# Shaping a minibinder against a DMP19 domain protein

A tryptophan on one of the target's helices lies at the center of this binding site, its broad indole ring flanked by nonpolar and charged side chains. The target is a DNA mimic protein DMP19 C-terminal domain-containing protein from Pseudomonadota, and the binder is a helical minibinder of 87 residues.

Target sequence: MKGAGWTLDALSDEDQQLVALWRMEADINNGGFMQFQCNWGDPTCQLALRALQAMGAMQTHAILAGMRGLLDRLEDDPAIEELADLYDALSEDEQQALEAFEDAYFERPEDLARLGLLHFGAERL

Starting binder: MSKEKLKEVLIKEYEYLRSAEEIGGEPLMSAVYKTFPYEEIEKLEEKVREVAKEMGASEEEEEKVYERIKRDLEFLQALLAIVDSRR

Structure prediction before any mutation:
């Protein structure tokens, strides 16, 4: 399901990236990659990838990109309407790969708060 | 204008991202999020304990949920500080 009533279009691309990072952290911590993807879809995922790259969080970026790549073959599947559909569409091997990406994400390879401050904060360098 | 609006978006996303509408999350986590003000992170442990007791959650569930919510609130507060640091 998409975020209710919130449009990011009025925000700058940089501000949209901040919102995407928040969506990413919050939903992944609560319900994993699939919750994040089901709630916000690919546009937010792509914003998060740009933000992670811009911040230099390249290990987290690779993990999220790897997860997103598992969904490539499902991108336009009209049968996928909710979280359970997404899980059911993944093969056993794809589900195992997803779990491995989630495990890697929860290892917290970068300090996203620190990198975010350095990149998006007032002293951007 | 844009600074204040961005902060409002981040805060409102906290309230909606934790909502039970998109089912897939931990019930204890969702129950705490629905009513917990992001500003009161120092009271989070007490709130999680209170709700966990009401729901009959185990100590393991309580600790897991506390750590995850704490991490989310710390990140939200970091993002708000980033926005505040701008001109």
């Amino acid at each position: 399901m998409k975020g209710a009533g919130w449009t990011l279009d009025a925000l700058s691309d940089e501000d949209q990236q901040l919102v995407a990072l928040w969506r990413m952290e919050a939903d992944i911590n609560n319900g994993g990659f699939m919750q994040f993807q089901c709630n916000w879809g690919d546009p937010t995922c792509q914003l998060a990838l740009r933000a992670l790259q811009a911040m230099g969080a390249m290990q987290t970026h690779a993990i999220l990109a790897g997860m997103r790549g598992l969904l490539d073959r499902l991108e336009d599947d009209p049968a996928i309407e909710e979280l359970a559909d997404l899980y059911d569409a993944l093969s056993e091997d794809e589900q195992q790969a997803l779990e491995a990406f989630e495990d890697a994400y929860f290892e917290r390879p970068e300090d996203l708060a620190r990198l975010g401050l350095l990149h998006f904060g007032a002293e951007r360098l | 204008m844009s600074k204040e609006k961005l902060k409002e978006v981040l805060i409102k996303e906290y309230e909606y991202l934790r909502s039970a509408e998109e089912i897939g999350g931990e019930p204890l986590m969702s129950a705490v999020y629905k009513t917990f003000p992001y500003e009161e992170i120092e009271k989070l442990e007490e709130k999680v304990r209170e709700v966990a007791k009401e729901m009959g959650a185990s100590e393991e569930e309580e600790e897991k949920v506390y750590e995850r919510i704490k991490r989310d609130l710390e990140f939200l507060q970091a993002l708000l500080a980033i926005v505040d640091s701008r001109r």

Every structure and outcome here comes from calculation, with no affinity measured. Each mutant is built from the working design, the best so far, and compared with it. All mutations are in the binder.

## Arginine in place of Glu13, glutamine of Arg18, lysine of Phe75, glutamate of Leu76

The result is a large predicted loss, with no reliable placement on the target. Glu13 forms a salt bridge with target Arg23, which arginine would likely repel. Phe75 and Leu76 lie against target Trp22, where charges are probably costly to bury. Arg18 has no steady partner.

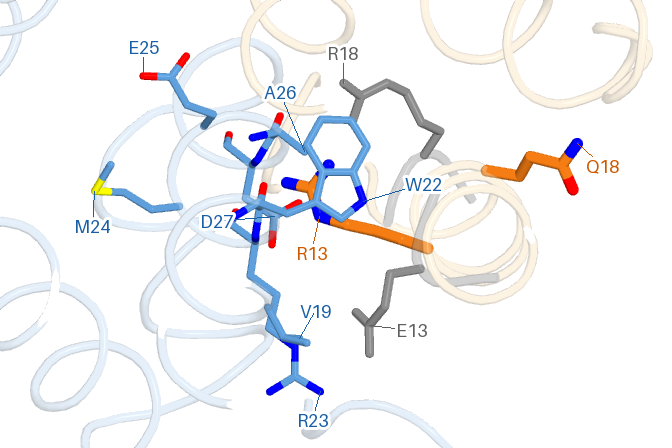
Arg13 and Gln18 near target Trp22 and Arg23, with old side chains gray, new ones orange and target residues blue. Only one of the repeated predictions is pictured each time, with dashes for its possible hydrogen bonds; the description keeps to bonds found in a majority of the models.

## Alanine in place of Leu10, asparagine of Arg71, methionine of Leu76, leucine of Ile82

Predicted binding is much weaker, and the complex cannot be modelled with confidence. Leu10 and Leu76 meet target Trp22, Ile82 fits against target Gly116, Leu117 and Phe120, and Arg71 sits by target Arg108. Shrinking or reshaping several nonpolar side chains together may spoil the fit.

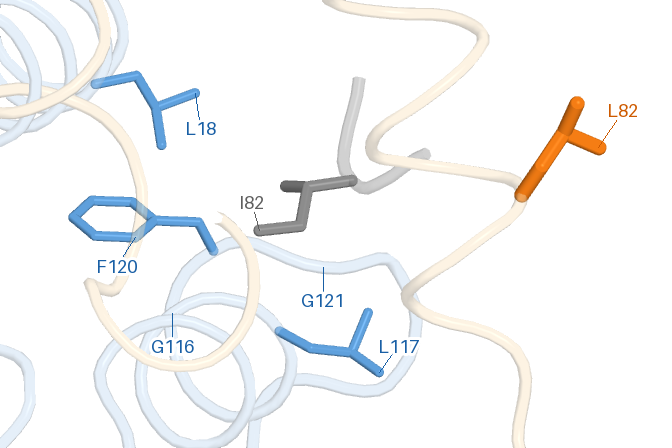
Leucine in place of Ile82, near target Gly116, Leu117 and Phe120.

## Valine in place of Ile82, tryptophan of Arg86

The calculation disfavors this mutant. The shorter valine keeps target Leu117 but loses Gly116 and Phe120. Tryptophan reaches target Leu18 and Arg124, giving up Arg86's salt bridges to target Glu14 and Asp15. Either sacrifice could explain the result.

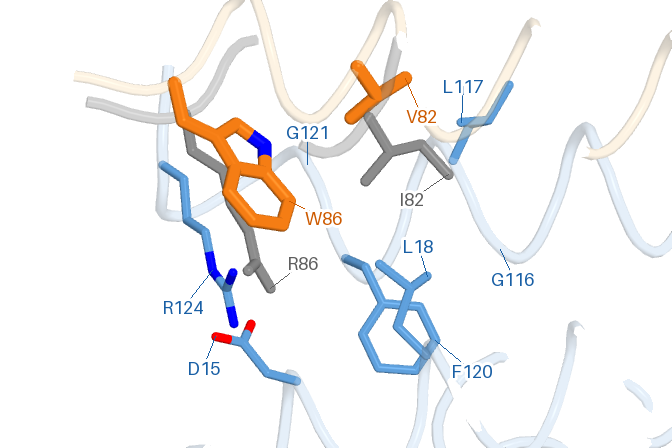
Val82 and Trp86 near target Asp15, Leu18, Leu117 and Arg124.

## Lysine in place of Leu6, serine of Glu21, tyrosine of Glu26, tryptophan of Phe75

A large predicted loss follows, with no dependable binding mode. Leu6 rests on target Leu11 and Asp15, while the two glutamates have little contact. Phe75 nestles among target Leu21, Trp22, Glu25, Leu112 and Ala113, a space that may be too tight for tryptophan.

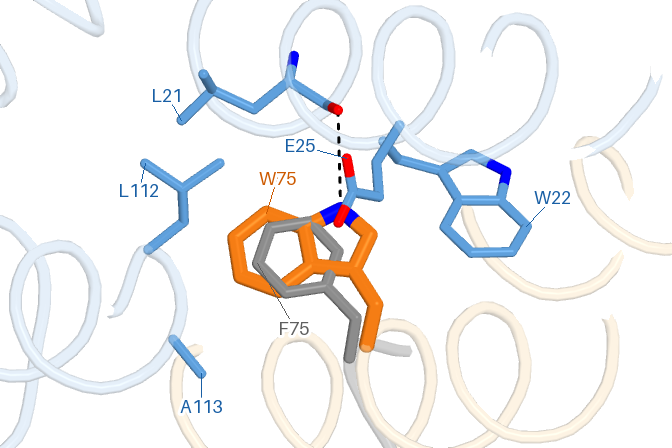
Tryptophan in place of Phe75, near target Leu21, Trp22 and Leu112.

## Isoleucine in place of Glu13, phenylalanine of Arg18, lysine of both Phe75 and Ile82

This mutant is strongly disfavored, and its docking is uncertain. Isoleucine cannot replace the salt bridge to target Arg23, and both lysines bring charge to largely nonpolar patches, where shedding water is probably expensive.

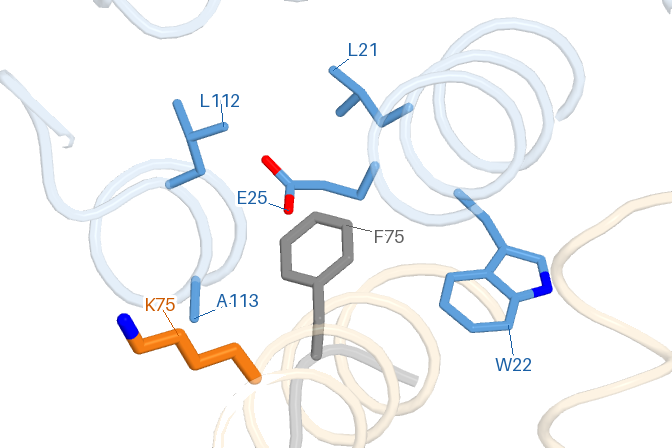
Lysine in place of Phe75, near target Trp22, Glu25 and Leu112.

## Glutamate in place of Leu10, valine of Arg68

Predicted binding is weaker. Glu10 still touches target Trp22 but loses the backbone hydrogen bond to it and the contact with target Val19. Val68 meets target Phe106, without arginine's hydrogen bond to the target Asn29 backbone. The binder shifts, suggesting that these contacts help hold it in position.

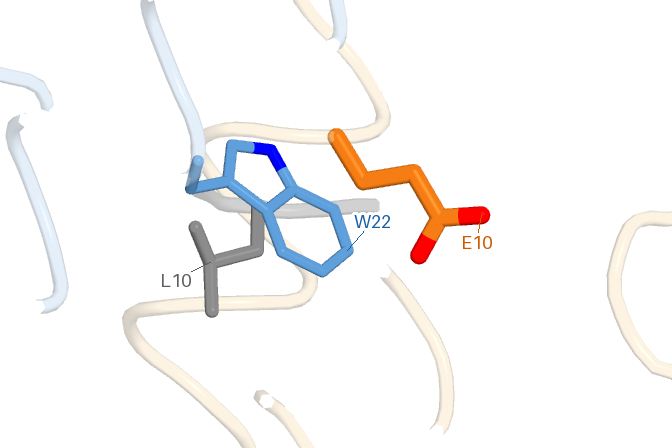
Glutamate in place of Leu10, beside target Trp22.

## Valine in place of Leu6, glutamine of Leu79

The prediction is essentially unchanged, so the working design stays. Valine keeps target Leu11 and Asp15. Glutamine trades contact with target Trp22 for a hydrogen bond to the target Leu18 backbone, which may offset the cost of a polar group here.

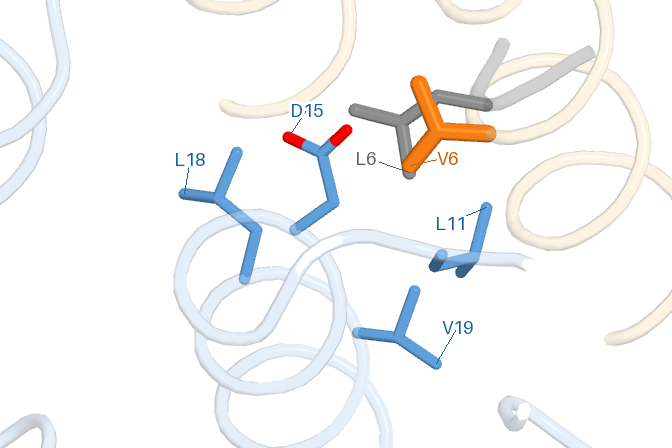
Valine in place of Leu6, near target Leu11 and Asp15.

## Threonine in place of Leu17, phenylalanine of Leu79

Here the calculation gives a loss. Threonine keeps target Ala26 and adds Asn30, and phenylalanine spans target Leu18, Leu21 and Trp22. However, binder Phe75 loses target Leu21, and binder Asp72 loses target Trp22. The larger ring may gain its contacts at its neighbors' expense.

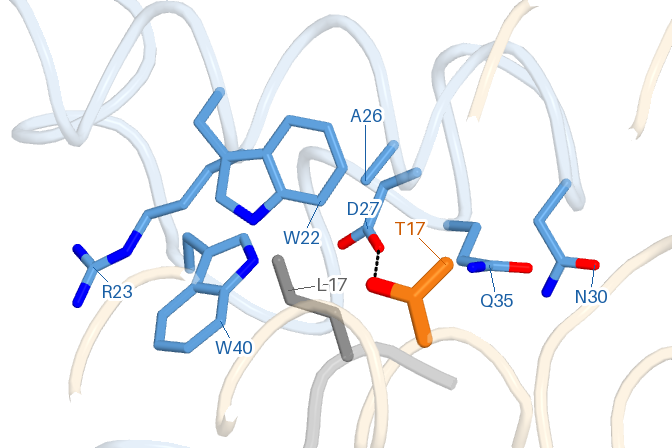
Threonine in place of Leu17, near target Ala26 and Asn30.

## Valine in place of both Lys12 and Gly25, arginine of Phe75, tyrosine of Ser85

Predicted binding falls sharply, leaving no trustworthy arrangement. Lys12 and Gly25 only graze the target, whereas Ser85 hydrogen-bonds to the target Ala122 backbone. Arginine probably fills Phe75's mostly nonpolar niche poorly, despite the nearby target Glu25.

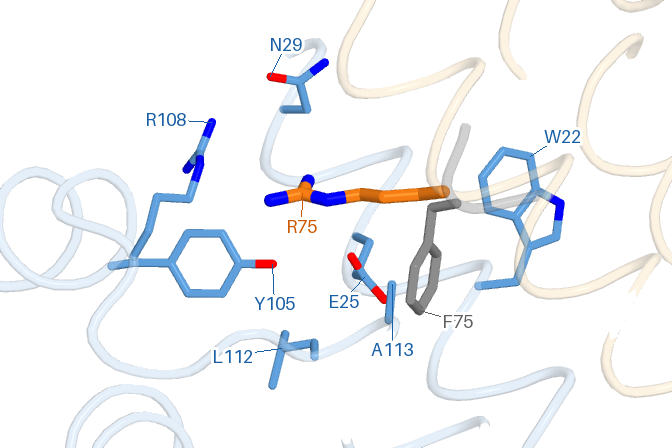
Arginine in place of Phe75, near target Trp22, Glu25 and Arg108.

## Phenylalanine in place of Leu10, glutamate of Arg68, methionine of Phe75, isoleucine of Ala78

The mutant is heavily disfavored and finds no convincing fit. Larger side chains may crowd target Trp22 at binder position 10 and target Ala113 at position 78. Methionine lacks Phe75's flat ring, and glutamate cannot donate Arg68's hydrogen bond.

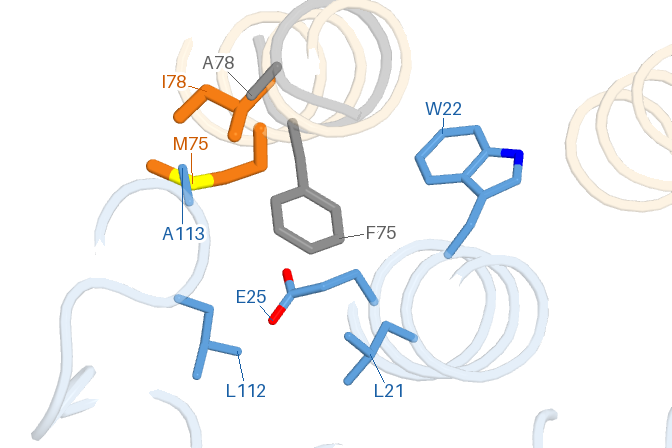
Met75 and Ile78 near target Trp22, Leu112 and Ala113.

## Isoleucine in place of Tyr14, histidine of Gly25, tryptophan of both Asp72 and Leu76

These mutations bring a predicted loss. Ile14 and both tryptophans still touch target Trp22, and His25 remains peripheral. Trp72 adds target Ala26 but drops aspartate's hydrogen bond to target Asn29, hinting that bulk cannot substitute for that polar link.

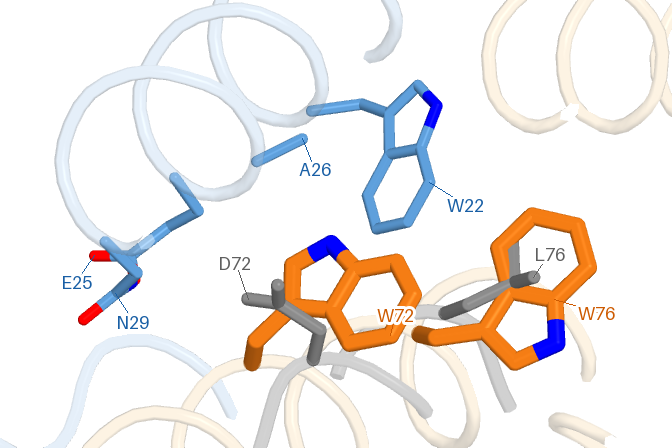
Trp72 and Trp76 near target Trp22, Ala26 and Asn29.

## Methionine in place of Glu13, serine of Tyr14, tyrosine of Arg68

Binding is predicted to weaken. Methionine spreads across target Trp6, Val19, Trp22 and Arg23 but forms no salt bridge. Serine offers target Trp22 less surface, and Tyr68 touches target Asn29 without a hydrogen bond. The wider nonpolar contact apparently fails to compensate.

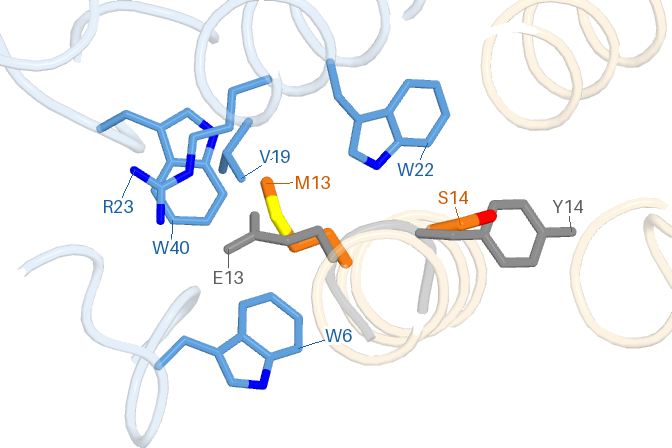
Met13 and Ser14 near target Trp6, Trp22 and Arg23.

## Lysine in place of Glu22, asparagine of Asp72

This pair yields a predicted gain and becomes the working design. Asparagine removes a negative charge near target Glu25 and keeps the hydrogen bond to target Asn29. Its amide, a donor as well as an acceptor, also bonds to the target Ala26 backbone.

Lys22 brushes target Asn30, Gln35 and Asn39, while binder Tyr16 gains a hydrogen bond to target Asn39. Asn72 offers the clearer explanation, though neither mutation is tested alone.

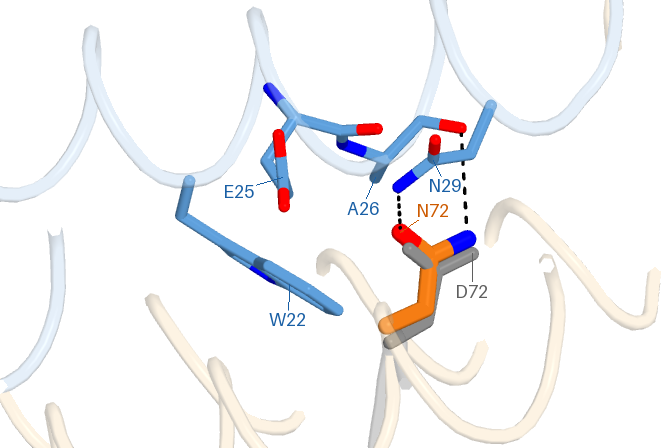
Asparagine in place of Asp72, near target Glu25, Ala26 and Asn29.

## Leucine in place of Tyr16, valine of Ile23

Predicted binding holds about level, and neither mutation is kept. Leucine leaves target Asn39 and Trp40 for Trp6. Valine loosens the loop's contact with target Cys38 and Asn39, losing a backbone hydrogen bond. This edge of the site seems tolerant.

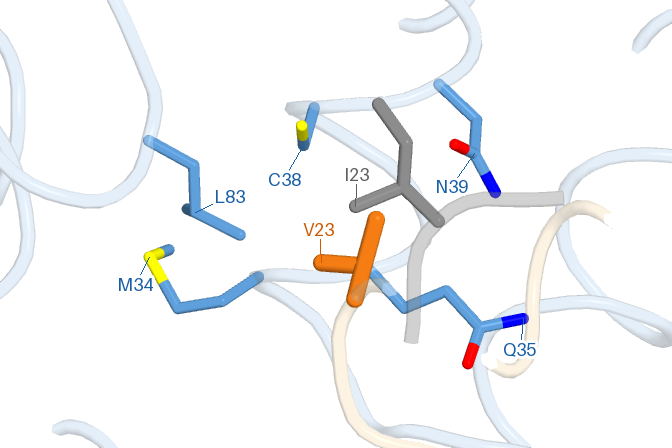
Valine in place of Ile23, near target Cys38 and Asn39.

## Isoleucine in place of Val9, phenylalanine of Tyr16, alanine of Arg71

The calculation favors this mutant, and all three mutations carry forward. Isoleucine extends from target Val19 to Leu11. Phenylalanine stays against target Asn39 and Trp40 without tyrosine's hydrogen bond. Alanine gives up a salt bridge to target Glu25 and a hydrogen bond to the target Phe106 backbone, but removes a positive charge beside target Arg108. Less repulsion and fuller nonpolar contact may outweigh the lost bonds.

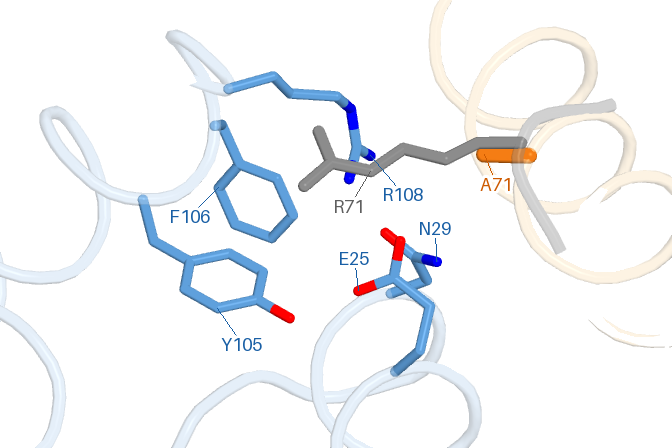
Alanine in place of Arg71, near target Glu25, Phe106 and Arg108.

## Glycine in place of Ile23, aspartate of Ser30, leucine of Tyr33, isoleucine of Phe36

Predicted binding is stronger, making this the working design. The new residues themselves explain little: all have faint target contact or none, and glycine gives up target Cys38, Leu83 and Asn39. Binder Lys22 now makes the backbone hydrogen bond to target Asn39 and rests on target Asn30, so a more flexible loop may be settling better.

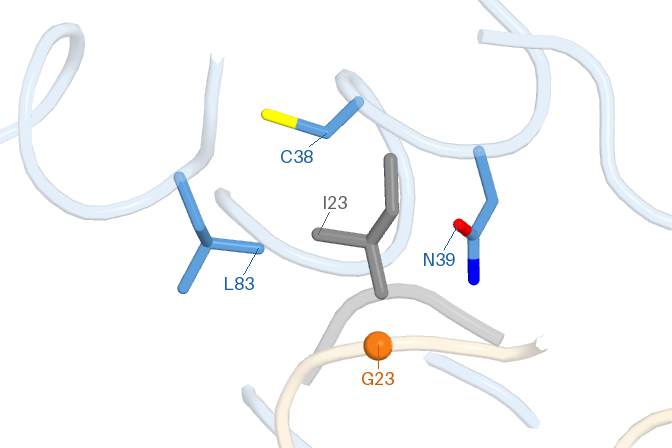
Glycine in place of Ile23, near target Cys38, Asn39 and Leu83.

## Threonine in place of Ile9, isoleucine of Phe16, tyrosine of Arg68, isoleucine of Ser85

The predicted loss is large. Thr9 loses target Leu11, and Ile16 has no steady partner. Tyr68 and Ile85 touch target Phe106 and Arg124, respectively, but forfeit hydrogen bonds to the target backbone at Asn29 and Ala122. Binder Lys22 also loses its hold, so the damage is probably distributed.

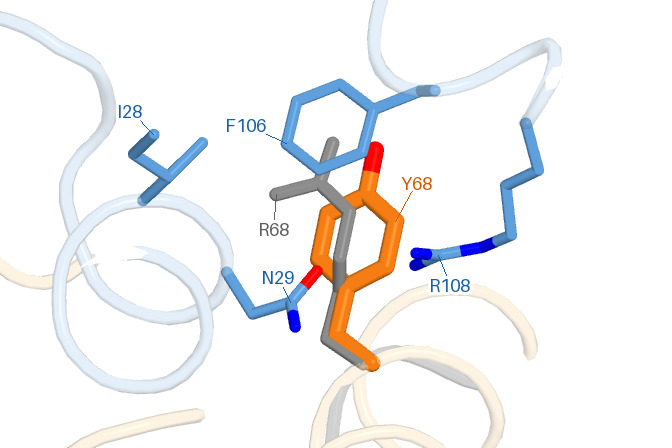
Tyrosine in place of Arg68, near target Asn29, Phe106 and Arg108.

## Leucine in place of Met1, tyrosine of Leu33, methionine of Arg68, aspartate of Asn72

The calculation strongly disfavors this combination, so the working design stands. Leu1 loses target Ala10, while Tyr33 gains firmer contact with target Asn30. Met68 and Asp72 both still touch target Asn29, but the hydrogen bonds to the target backbone at Asn29 and Ala26 disappear, a plausible cause of the loss.

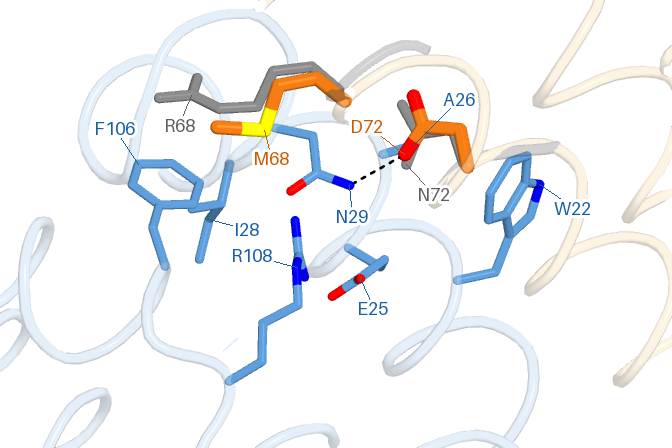
Met68 and Asp72 near target Glu25, Ala26 and Asn29.

## The resulting design and what the target wants

The best design carries Ile9, Phe16, Lys22, Gly23, Asp30, Leu33, Ile36, Ala71 and Asn72. Its interface is confidently modelled, and its predicted binding is much stronger than the starting binder's.

Final binder: MSKEKLKEILIKEYEFLRSAEKGGGEPLMDAVLKTIPYEEIEKLEEKVREVAKEMGASEEEEEKVYERIKANLEFLQALLAIVDSRR

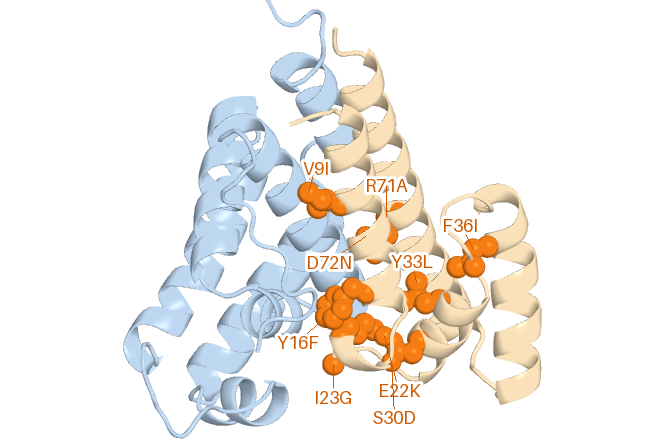
The final complex, with the target pale blue, the binder pale orange and mutated side chains as orange spheres.

The predictions favor surrounding target Trp22 with binder Leu10, Tyr14, Phe75, Leu76 and Leu79, and covering target Gly116, Leu117 and Phe120 with Ile82. Phe75 looks especially important: every mutant replacing it loses a reliable fit, although each carries other mutations too.

Around this core, the calculations favor specific polar partners: binder Glu13 for target Arg23, Arg86 for target Glu14 and Asp15, and hydrogen bond donors at 68, 72 and 85 for the target backbone. Neutral asparagine appears to suit binder position 72, alanine 71 and flexible glycine 23. Positions 6 and 16 seem more forgiving.

The predictions argue against adding charge or bulk to the nonpolar core, placing like charges together, and trading the salt bridge at 13 or the hydrogen bond at 68 for extra nonpolar contact.